# An antibody Fv against the strand face of SUI1

The binder covered a face of strands and loops on the protein translation factor SUI1 homolog from Methanopyrus kandleri, where valine, isoleucine and glycine lie among lysine and arginine side chains. All structures and outcomes here reflect a computer model's predictions rather than measurements.

Target: MQEDDICPVCGLPKELCVCEEVSKETVEKIKIYTEQVRPGKVVTIIEGLDDAGIDLQELASKLKRECACGGTAKEGKIILQGDHRNKVREFLIKKEGFSEDAIEVT

Starting Fv: VH: EVQLVQSGAEVKKPGESLKISCKGSGYTFTEYEIGWVRQMPGKGLEWMGDIYPDNSDTTYSEKFKVQVTISADKSISTAYLQWSSLKASDTAMYYCARGPPFSYTDDEGGFQYWGQGTLVTVSS VL: DIVMTQTPLSLSVTPGQPASISCRSSQSLLFSGGINFLHWYLQKPGQSPQLLIYKASNRASGVPDRFSGSGSGTDFTLKISRVEAEDVGVYYCSQDYTDPDTFGQGTKVEIK

The two are predicted to dock like this:
Amino acid sequence: MQEDDICPVCGLPKELCVCEEVSKETVEKIKIYTEQVRPGKVVTIIEGLDDAGIDLQELASKLKRECACGGTAKEGKIILQGDHRNKVREFLIKKEGFSEDAIEVT
Amino acid sequence: EVQLVQSGAEVKKPGESLKISCKGSGYTFTEYEIGWVRQMPGKGLEWMGDIYPDNSDTTYSEKFKVQVTISADKSISTAYLQWSSLKASDTAMYYCARGPPFSYTDDEGGFQYWGQGTLVTVSS
Amino acid sequence: DIVMTQTPLSLSVTPGQPASISCRSSQSLLFSGGINFLHWYLQKPGQSPQLLIYKASNRASGVPDRFSGSGSGTDFTLKISRVEAEDVGVYYCSQDYTDPDTFGQGTKVEIK
Repeated sequence: MQEDDICPVCGLPKELCVCEEVSKETVEKIKIYTEQVRPGKVVTIIEGLDDAGIDLQELASKLKRECACGGTAKEGKIILQGDHRNKVREFLIKKEGFSEDAIEVT
Repeated sequence: EVQLVQSGAEVKKPGESLKISCKGSGYTFTEYEIGWVRQMPGKGLEWMGDIYPDNSDTTYSEKFKVQVTISADKSISTAYLQWSSLKASDTAMYYCARGPPFSYTDDEGGFQYWGQGTLVTVSS
Repeated sequence: DIVMTQTPLSLSVTPGQPASISCRSSQSLLFSGGINFLHWYLQKPGQSPQLLIYKASNRASGVPDRFSGSGSGTDFTLKISRVEAEDVGVYYCSQDYTDPDTFGQGTKVEIK
């Protein structure tokens, strides 16, 4: 068995290595969804940002300006007035550099 | 401790302007709505409107929509109720109260904290 | 506007006896998840209103367990299992299901 066929991360032969597959499966997704909080009133919730090294208060301020809405950051989440799922997704991708694959909109 | 402290009693004449205040403390002022409630002498409670101080999103009762202005200054954790021209029929007690949190994800509801009231007397 | 109707408007109660106040809304206050946007307040003489019950049946912090709320949709009840002297005042139901928020007319509770 040649040393060139060994994964440098886990130390297994490359044909037995699952680092890339495990890495894909363990990548936390950023979740963007809505909740109806009263009749005719919804909020957009963004969660899964804890591992991204992001200042949630600063990101919330940017998103509030981008979406022209009120909102807050607390308990690892950002909560915005109204349904802004699409604007939030586009902002995270285009302005904050997140991968499309890291974001789940539901 | 959550507190809402209102400005003091006012004695005014018809046609005068007035701005009364409600200062919140002991909580994150921008996370909760502030409502204004009128109580005419010997009468019940009437909701006038509310404001979400974070963005000044304001909702009015149609009865009060053209009669008052609701505003807030989040930098000093204060909400306001303002008349441009008082009438004798504006004589009442005015309460501010903290409404539900913005998210409603907390186990809260209704107006949980109330100011002490501001008595406004308008007479010629 | 949602009209809130309280009955009775006045109640005279012997200390230690139960009291019951009805609140009826002109339309349903029941929201998804079984949540009713109906609240109860007490205004003691010379004081600001205080929250007793929120979302029909939840006691607010510091409210004695002799106060309970029940009902759903359009019919709601506040019960005081044993009325004490400190319970005198005017009781209001309210809704915040839709704008404008509205209050019932109030029920004055007195000790006889």

H: and L: mark heavy- and light-chain residues, numbered sequentially rather than by an antibody scheme. Unprefixed residues are the target's.

Initially, H:Phe102 of CDR-H3 lay against Val43, Gly70, Gly71 and Ile79 through Gln81. H:Asp54 paired with Lys64, and L:Phe31 covered Gln36 through Pro39. Each variant was built on the baseline, the best design so far.

## CDR-H3 along Val37 and Ile79

Variant 1 put phenylalanine in place of H:Tyr104, which rested on Val37, and lysines in place of L:Ser32 and L:Gly33, both without stable contacts. It scored above the starting design and became the baseline. H:Phe104 reached Val37 and Arg38, while the lysines only grazed Gln36 and Glu35. A less polar ring may have helped, but its effect was not isolated.

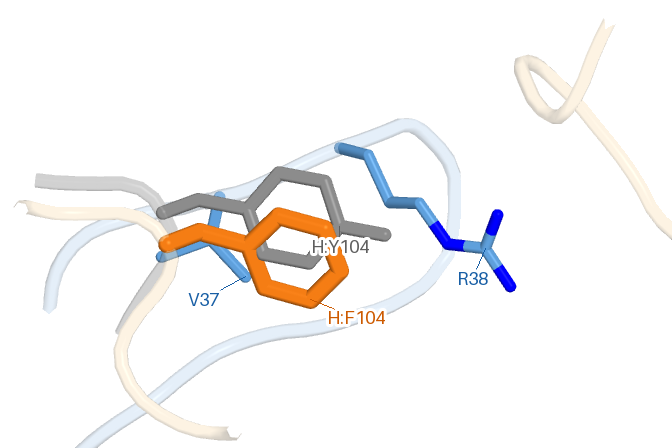
Phenylalanine (orange) in place of H:Tyr104 (gray), with target residues Val37 and Arg38 (blue). These views use one predicted model apiece and draw its polar contacts as dashes; some don't hold up in repeat predictions, and the text doesn't count them.

Variant 2 had tyrosine in place of H:Ser103, which brushed Val37 and Ile79, and proline in place of H:Asp106, then without a partner. The pair was predicted to boost binding and was carried forward. H:Tyr103 lay against Lys74 and Ile79, H:Glu31 gained contact with Thr72, and L:Asp99 paired with Lys41. The ring probably covered more nonpolar surface, while proline, itself off the target, may have stiffened the loop.

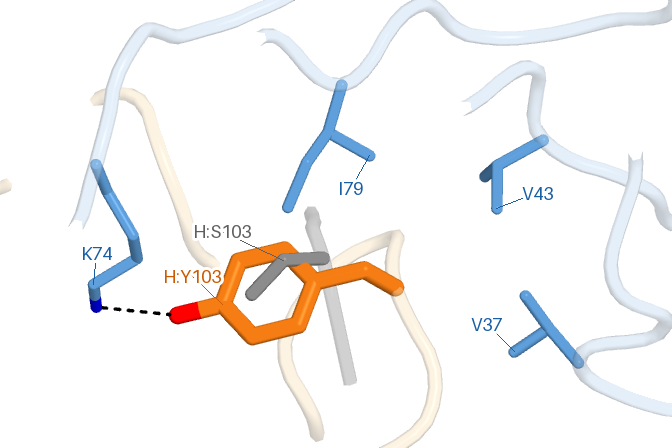
Tyrosine in place of H:Ser103, with Val37, Val43, Lys74 and Ile79.

Variant 3 introduced valine in place of H:Phe104, now touching only Val37, and histidine in place of L:Ala60, outside the interface. It scored about level with the baseline, which stayed. H:Val104 met Glu35 and Val37, and the histidine found no partner. A ring appeared dispensable at H:104.

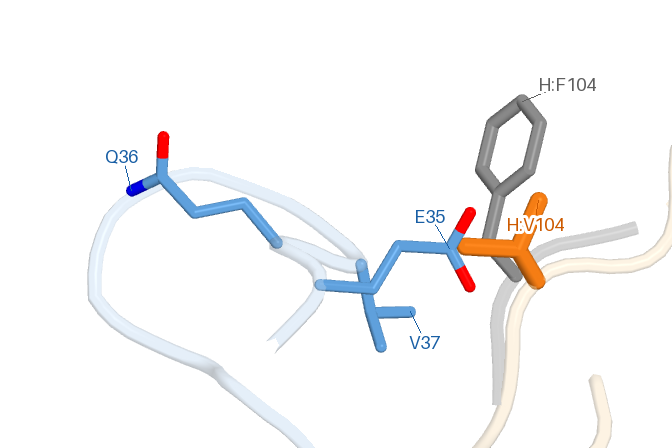
Valine in place of H:Phe104, with Glu35, Gln36 and Val37.

Variant 4 combined tryptophan in place of H:Tyr103 (on Lys74 and Ile79), valine in place of H:Phe104 (on Val37) and leucine in place of L:Phe37 (on Arg38). Predicted binding hardly changed, and nothing was kept. Tryptophan added Thr72 and valine added Glu35, but leucine only skimmed Arg38 and Pro39. H:Phe102 lost Val43 and L:Asp99 lost Lys41, so gains and losses may have cancelled.

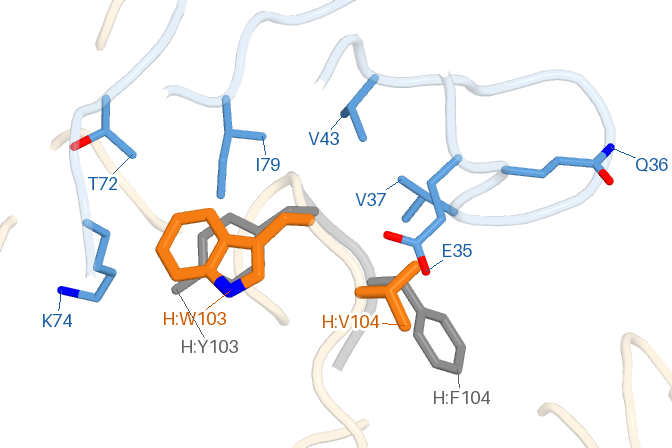
Tryptophan at H:103 and valine at H:104, with Glu35, Val37, Thr72, Lys74 and Ile79.

Variant 5 put aspartate in place of H:Glu31, which hydrogen-bonded to Thr72 and paired with Lys74. It also had tryptophan in place of H:Tyr103 and arginine in place of H:Phe104, the rings over Ile79 and Val37. It was expected to be a weaker binder and was dropped. Aspartate preserved the old contacts and tryptophan added some, but arginine, still on Val37, lay near Arg38. Light-chain bonds to Arg38 and Lys41 disappeared. Charge repulsion was a plausible cause.

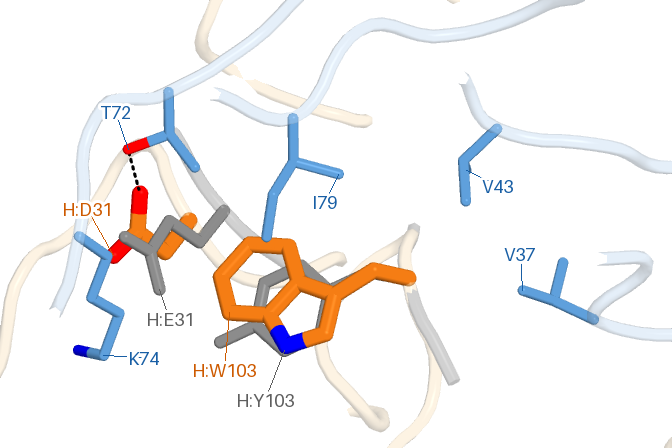
Tryptophan at H:103 and aspartate at H:31, with Val43, Thr72, Lys74 and Ile79.

Variant 6 carried glutamate in place of H:Phe104, Val37's neighbor, and serine in place of L:Pro100, which lacked a lasting contact. It scored near the baseline and was set aside. Glutamate stayed on Val37 without forming a salt bridge to Arg38, so its methylene groups may have stood in for the ring. Elsewhere, L:Lys33 paired with Glu35, while H:Glu31 lost Thr72 and L:Asp99 lost Arg38.

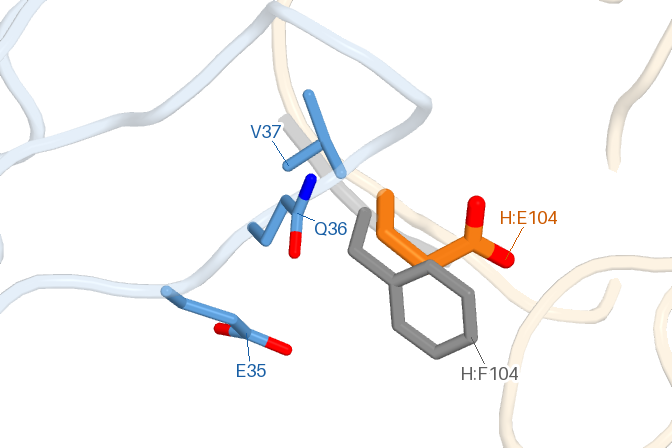
Glutamate in place of H:Phe104, with Glu35, Gln36 and Val37.

Variant 7 had aspartate in place of H:Glu31 (on Thr72 and Lys74), glutamine in place of H:Phe104 (on Val37) and serine in place of the noncontacting L:Asn58. Expected binding was similar, and the baseline stood. Aspartate held Thr72 but not Lys74, and glutamine held Val37. Covering Val37 seemed to matter more than having a wholly nonpolar side chain.

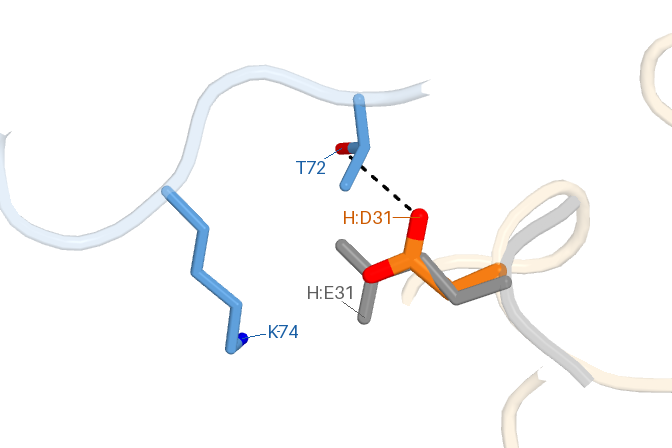
Aspartate in place of H:Glu31, with Thr72 and Lys74.

## The Val43 patch and the Arg38 edge

Variant 8 put serine in place of H:Phe102, which nestled among Val43, Gly71, Thr72, Ile79 and Gln81, and aspartate in place of H:Tyr103, which covered Lys74 and Ile79. It scored far below the baseline and was discarded. The Fv shifted, leaving serine scarcely reaching Gln81, while aspartate touched Val37 and hydrogen-bonded to Gln81. Losing both rings probably removed the hydrophobic center of the interface.

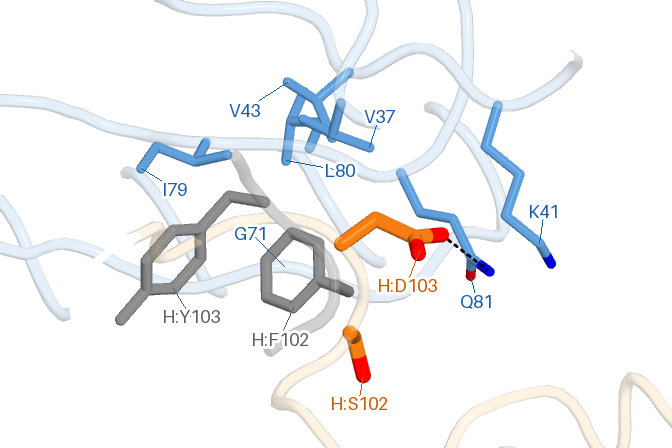
Serine at H:102 and aspartate at H:103, with Val37, Val43, Gly71, Ile79 and Gln81.

Variant 9 changed the same rings around Ile79, with leucine in place of H:Phe102 and tryptophan in place of H:Tyr103. Binding was predicted to stay about the same, and neither substitution was retained. Leucine kept Val43, Gly71 and Ile79, and tryptophan kept Lys74 and Ile79. Together with variant 8, this suggested that hydrophobic bulk counted for more than exact shape.

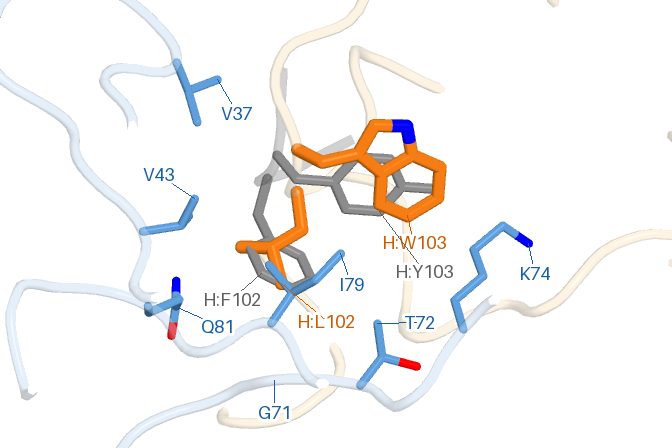
Leucine at H:102 and tryptophan at H:103, with Val43, Gly71, Lys74 and Ile79.

Variant 10 combined serine in place of H:Phe104 (on Val37), tyrosine in place of L:Phe37 (on Arg38) and glutamate in place of L:Asp96, which had a backbone hydrogen bond with Arg38. It was expected to be a much weaker binder and was dropped. Tyrosine added a hydrogen bond to the Val37 backbone and glutamate a salt bridge to Arg38, but serine left the target, and H:Glu31 and H:Phe102 no longer packed against Thr72. The new polar bonds apparently could not offset lost packing, though no single substitution could be blamed.

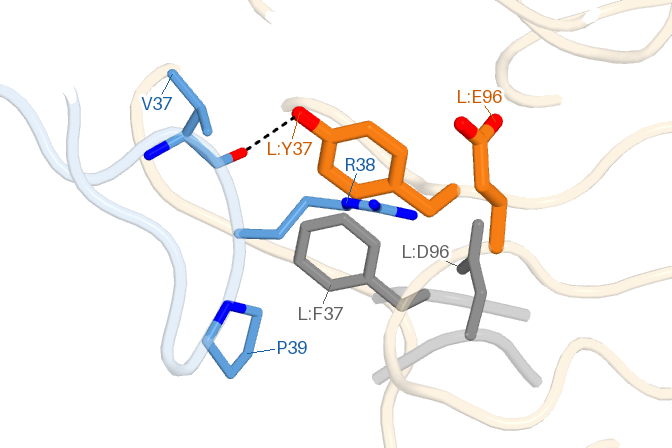
Tyrosine at L:37 and glutamate at L:96, with Val37, Arg38 and Pro39.

## Around Gly71, Thr72 and Gln81

Variant 11 had aspartate in place of H:Glu31 (on Thr72 and Lys74), serine in place of H:Asp54 (bonded to Lys64 and the Gly71 backbone) and tyrosine in place of H:Phe102 (on the Val43 patch). The set was predicted to diminish binding and was not kept. Aspartate lost contact, and serine bonded to Gln81 instead. Tyrosine hydrogen-bonded to the backbone of Gly71 and Thr72 but left Val43 and Ile79, and the neighboring rings lost their usual partners. Its hydroxyl may have redirected the loop, or the missing Lys64 salt bridge may have mattered.

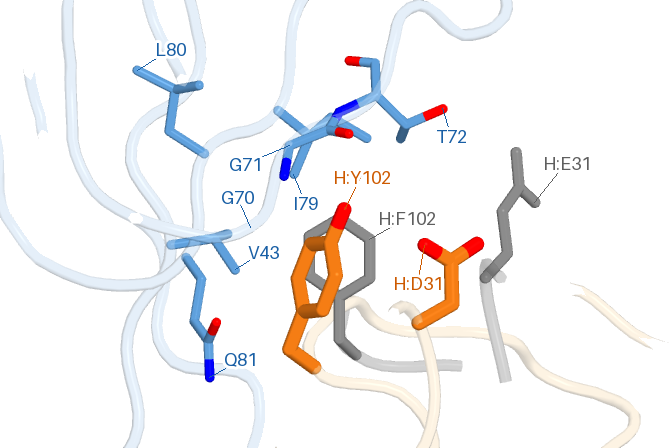
Tyrosine at H:102 and aspartate at H:31, with Val43, Gly71, Thr72, Ile79 and Gln81.

Variant 12 introduced serine in place of H:Tyr52, which leaned on Gln81, and leucine in place of L:Asp99, which bridged to Arg38 and Lys41. It scored on a par with the baseline, which remained. Serine hydrogen-bonded to Gln81, and leucine only brushed the basic pair. H:Asp57 picked up Lys41 and CDR-H2 gained contact with Cys69 and Gly70, perhaps compensating.

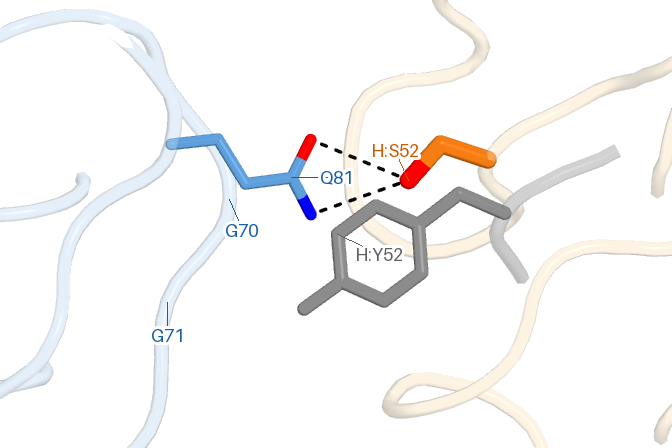
Serine in place of H:Tyr52, with Gly70, Gly71 and Gln81.

Variant 13 put threonine in place of H:Tyr103 (on Lys74 and Ile79), glycine in place of H:Phe104 (on Val37) and aspartate in place of the noncontacting H:Pro106. It scored below the baseline and was discarded. Threonine kept only Ile79, glycine hardly reached Val37, aspartate found no partner, and H:Glu31 lost Thr72. Smaller side chains and a looser loop were both possible causes.

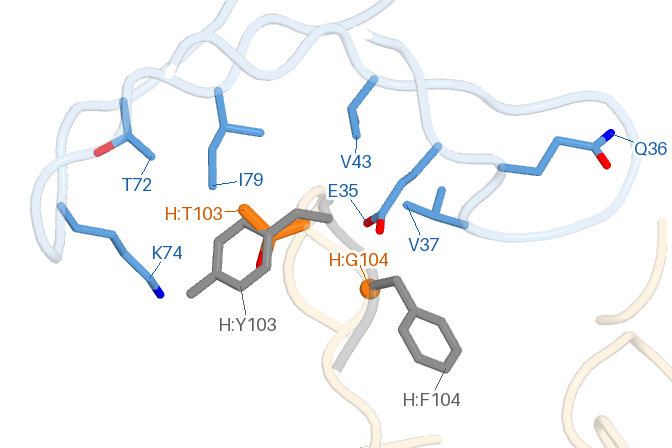
Threonine at H:103 and glycine at H:104, with Val37, Thr72, Lys74 and Ile79.

Variant 14 carried tryptophan in place of H:Glu31 (on Thr72 and Lys74) and leucine in place of H:Tyr52 (on Gln81). It was expected to be a slightly stronger binder and became the baseline. Tryptophan kept the Thr72 hydrogen bond and traded the Lys74 salt bridge for packing, while leucine only grazed Gln81. H:Phe104 gained Glu35, and L:Tyr97 a backbone hydrogen bond with Arg38. The indole may have suited the lysine's hydrocarbon stem, but the substitutions were not tested separately.

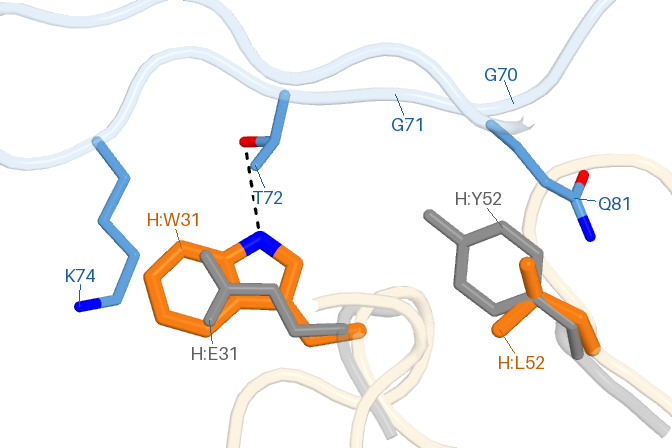
Tryptophan at H:31 and leucine at H:52, with Thr72, Lys74 and Gln81.

## The whole interface

Variant 14 was the best design overall and scored far above the start, with a confidently predicted interface. It carried H:Trp31, H:Leu52, H:Tyr103, H:Phe104, H:Pro106, L:Lys32 and L:Lys33.

Final Fv: VH: EVQLVQSGAEVKKPGESLKISCKGSGYTFTWYEIGWVRQMPGKGLEWMGDILPDNSDTTYSEKFKVQVTISADKSISTAYLQWSSLKASDTAMYYCARGPPFYFTPDEGGFQYWGQGTLVTVSS VL: DIVMTQTPLSLSVTPGQPASISCRSSQSLLFKKGINFLHWYLQKPGQSPQLLIYKASNRASGVPDRFSGSGSGTDFTLKISRVEAEDVGVYYCSQDYTDPDTFGQGTKVEIK

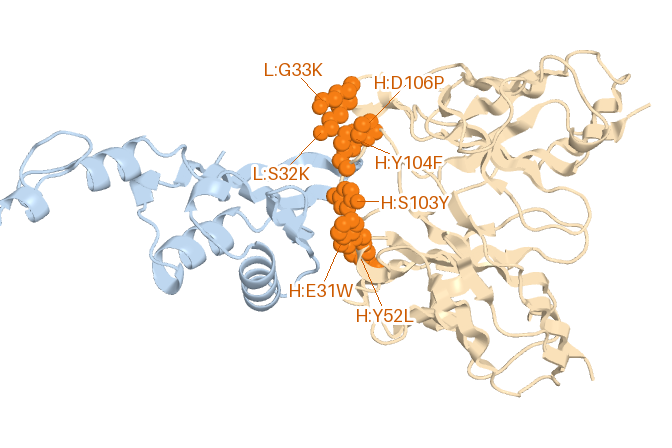
The final complex, with the target pale blue, the binder pale orange and side chains that differ from the start as orange spheres.

The predictions favored a hydrophobic center in CDR-H3: phenylalanine or leucine at H:102 over Val43, Gly71 and Ile79, and tyrosine or tryptophan at H:103 against Lys74 and Ile79. At H:104 they favored covering Val37, which phenylalanine, valine, glutamate and glutamine did in comparably scoring designs.

Around that center, the best model had H:Trp31 on Thr72 and Lys74, H:Asp54 paired with Lys64, H:Asn55 and H:Asp57 hydrogen-bonded to Gln81, and L:Phe31 and L:Phe37 against Arg38. H:52 and L:99 tolerated change.

The predictions disfavored designs with small polar residues at both H:102 and H:103, with arginine, serine or glycine at H:104, or with tyrosine at H:102 alongside the loss of H:Asp54. These lessons were inferred from combined substitutions, but they pointed toward keeping the target's nonpolar strand surface covered before adding polar bonds.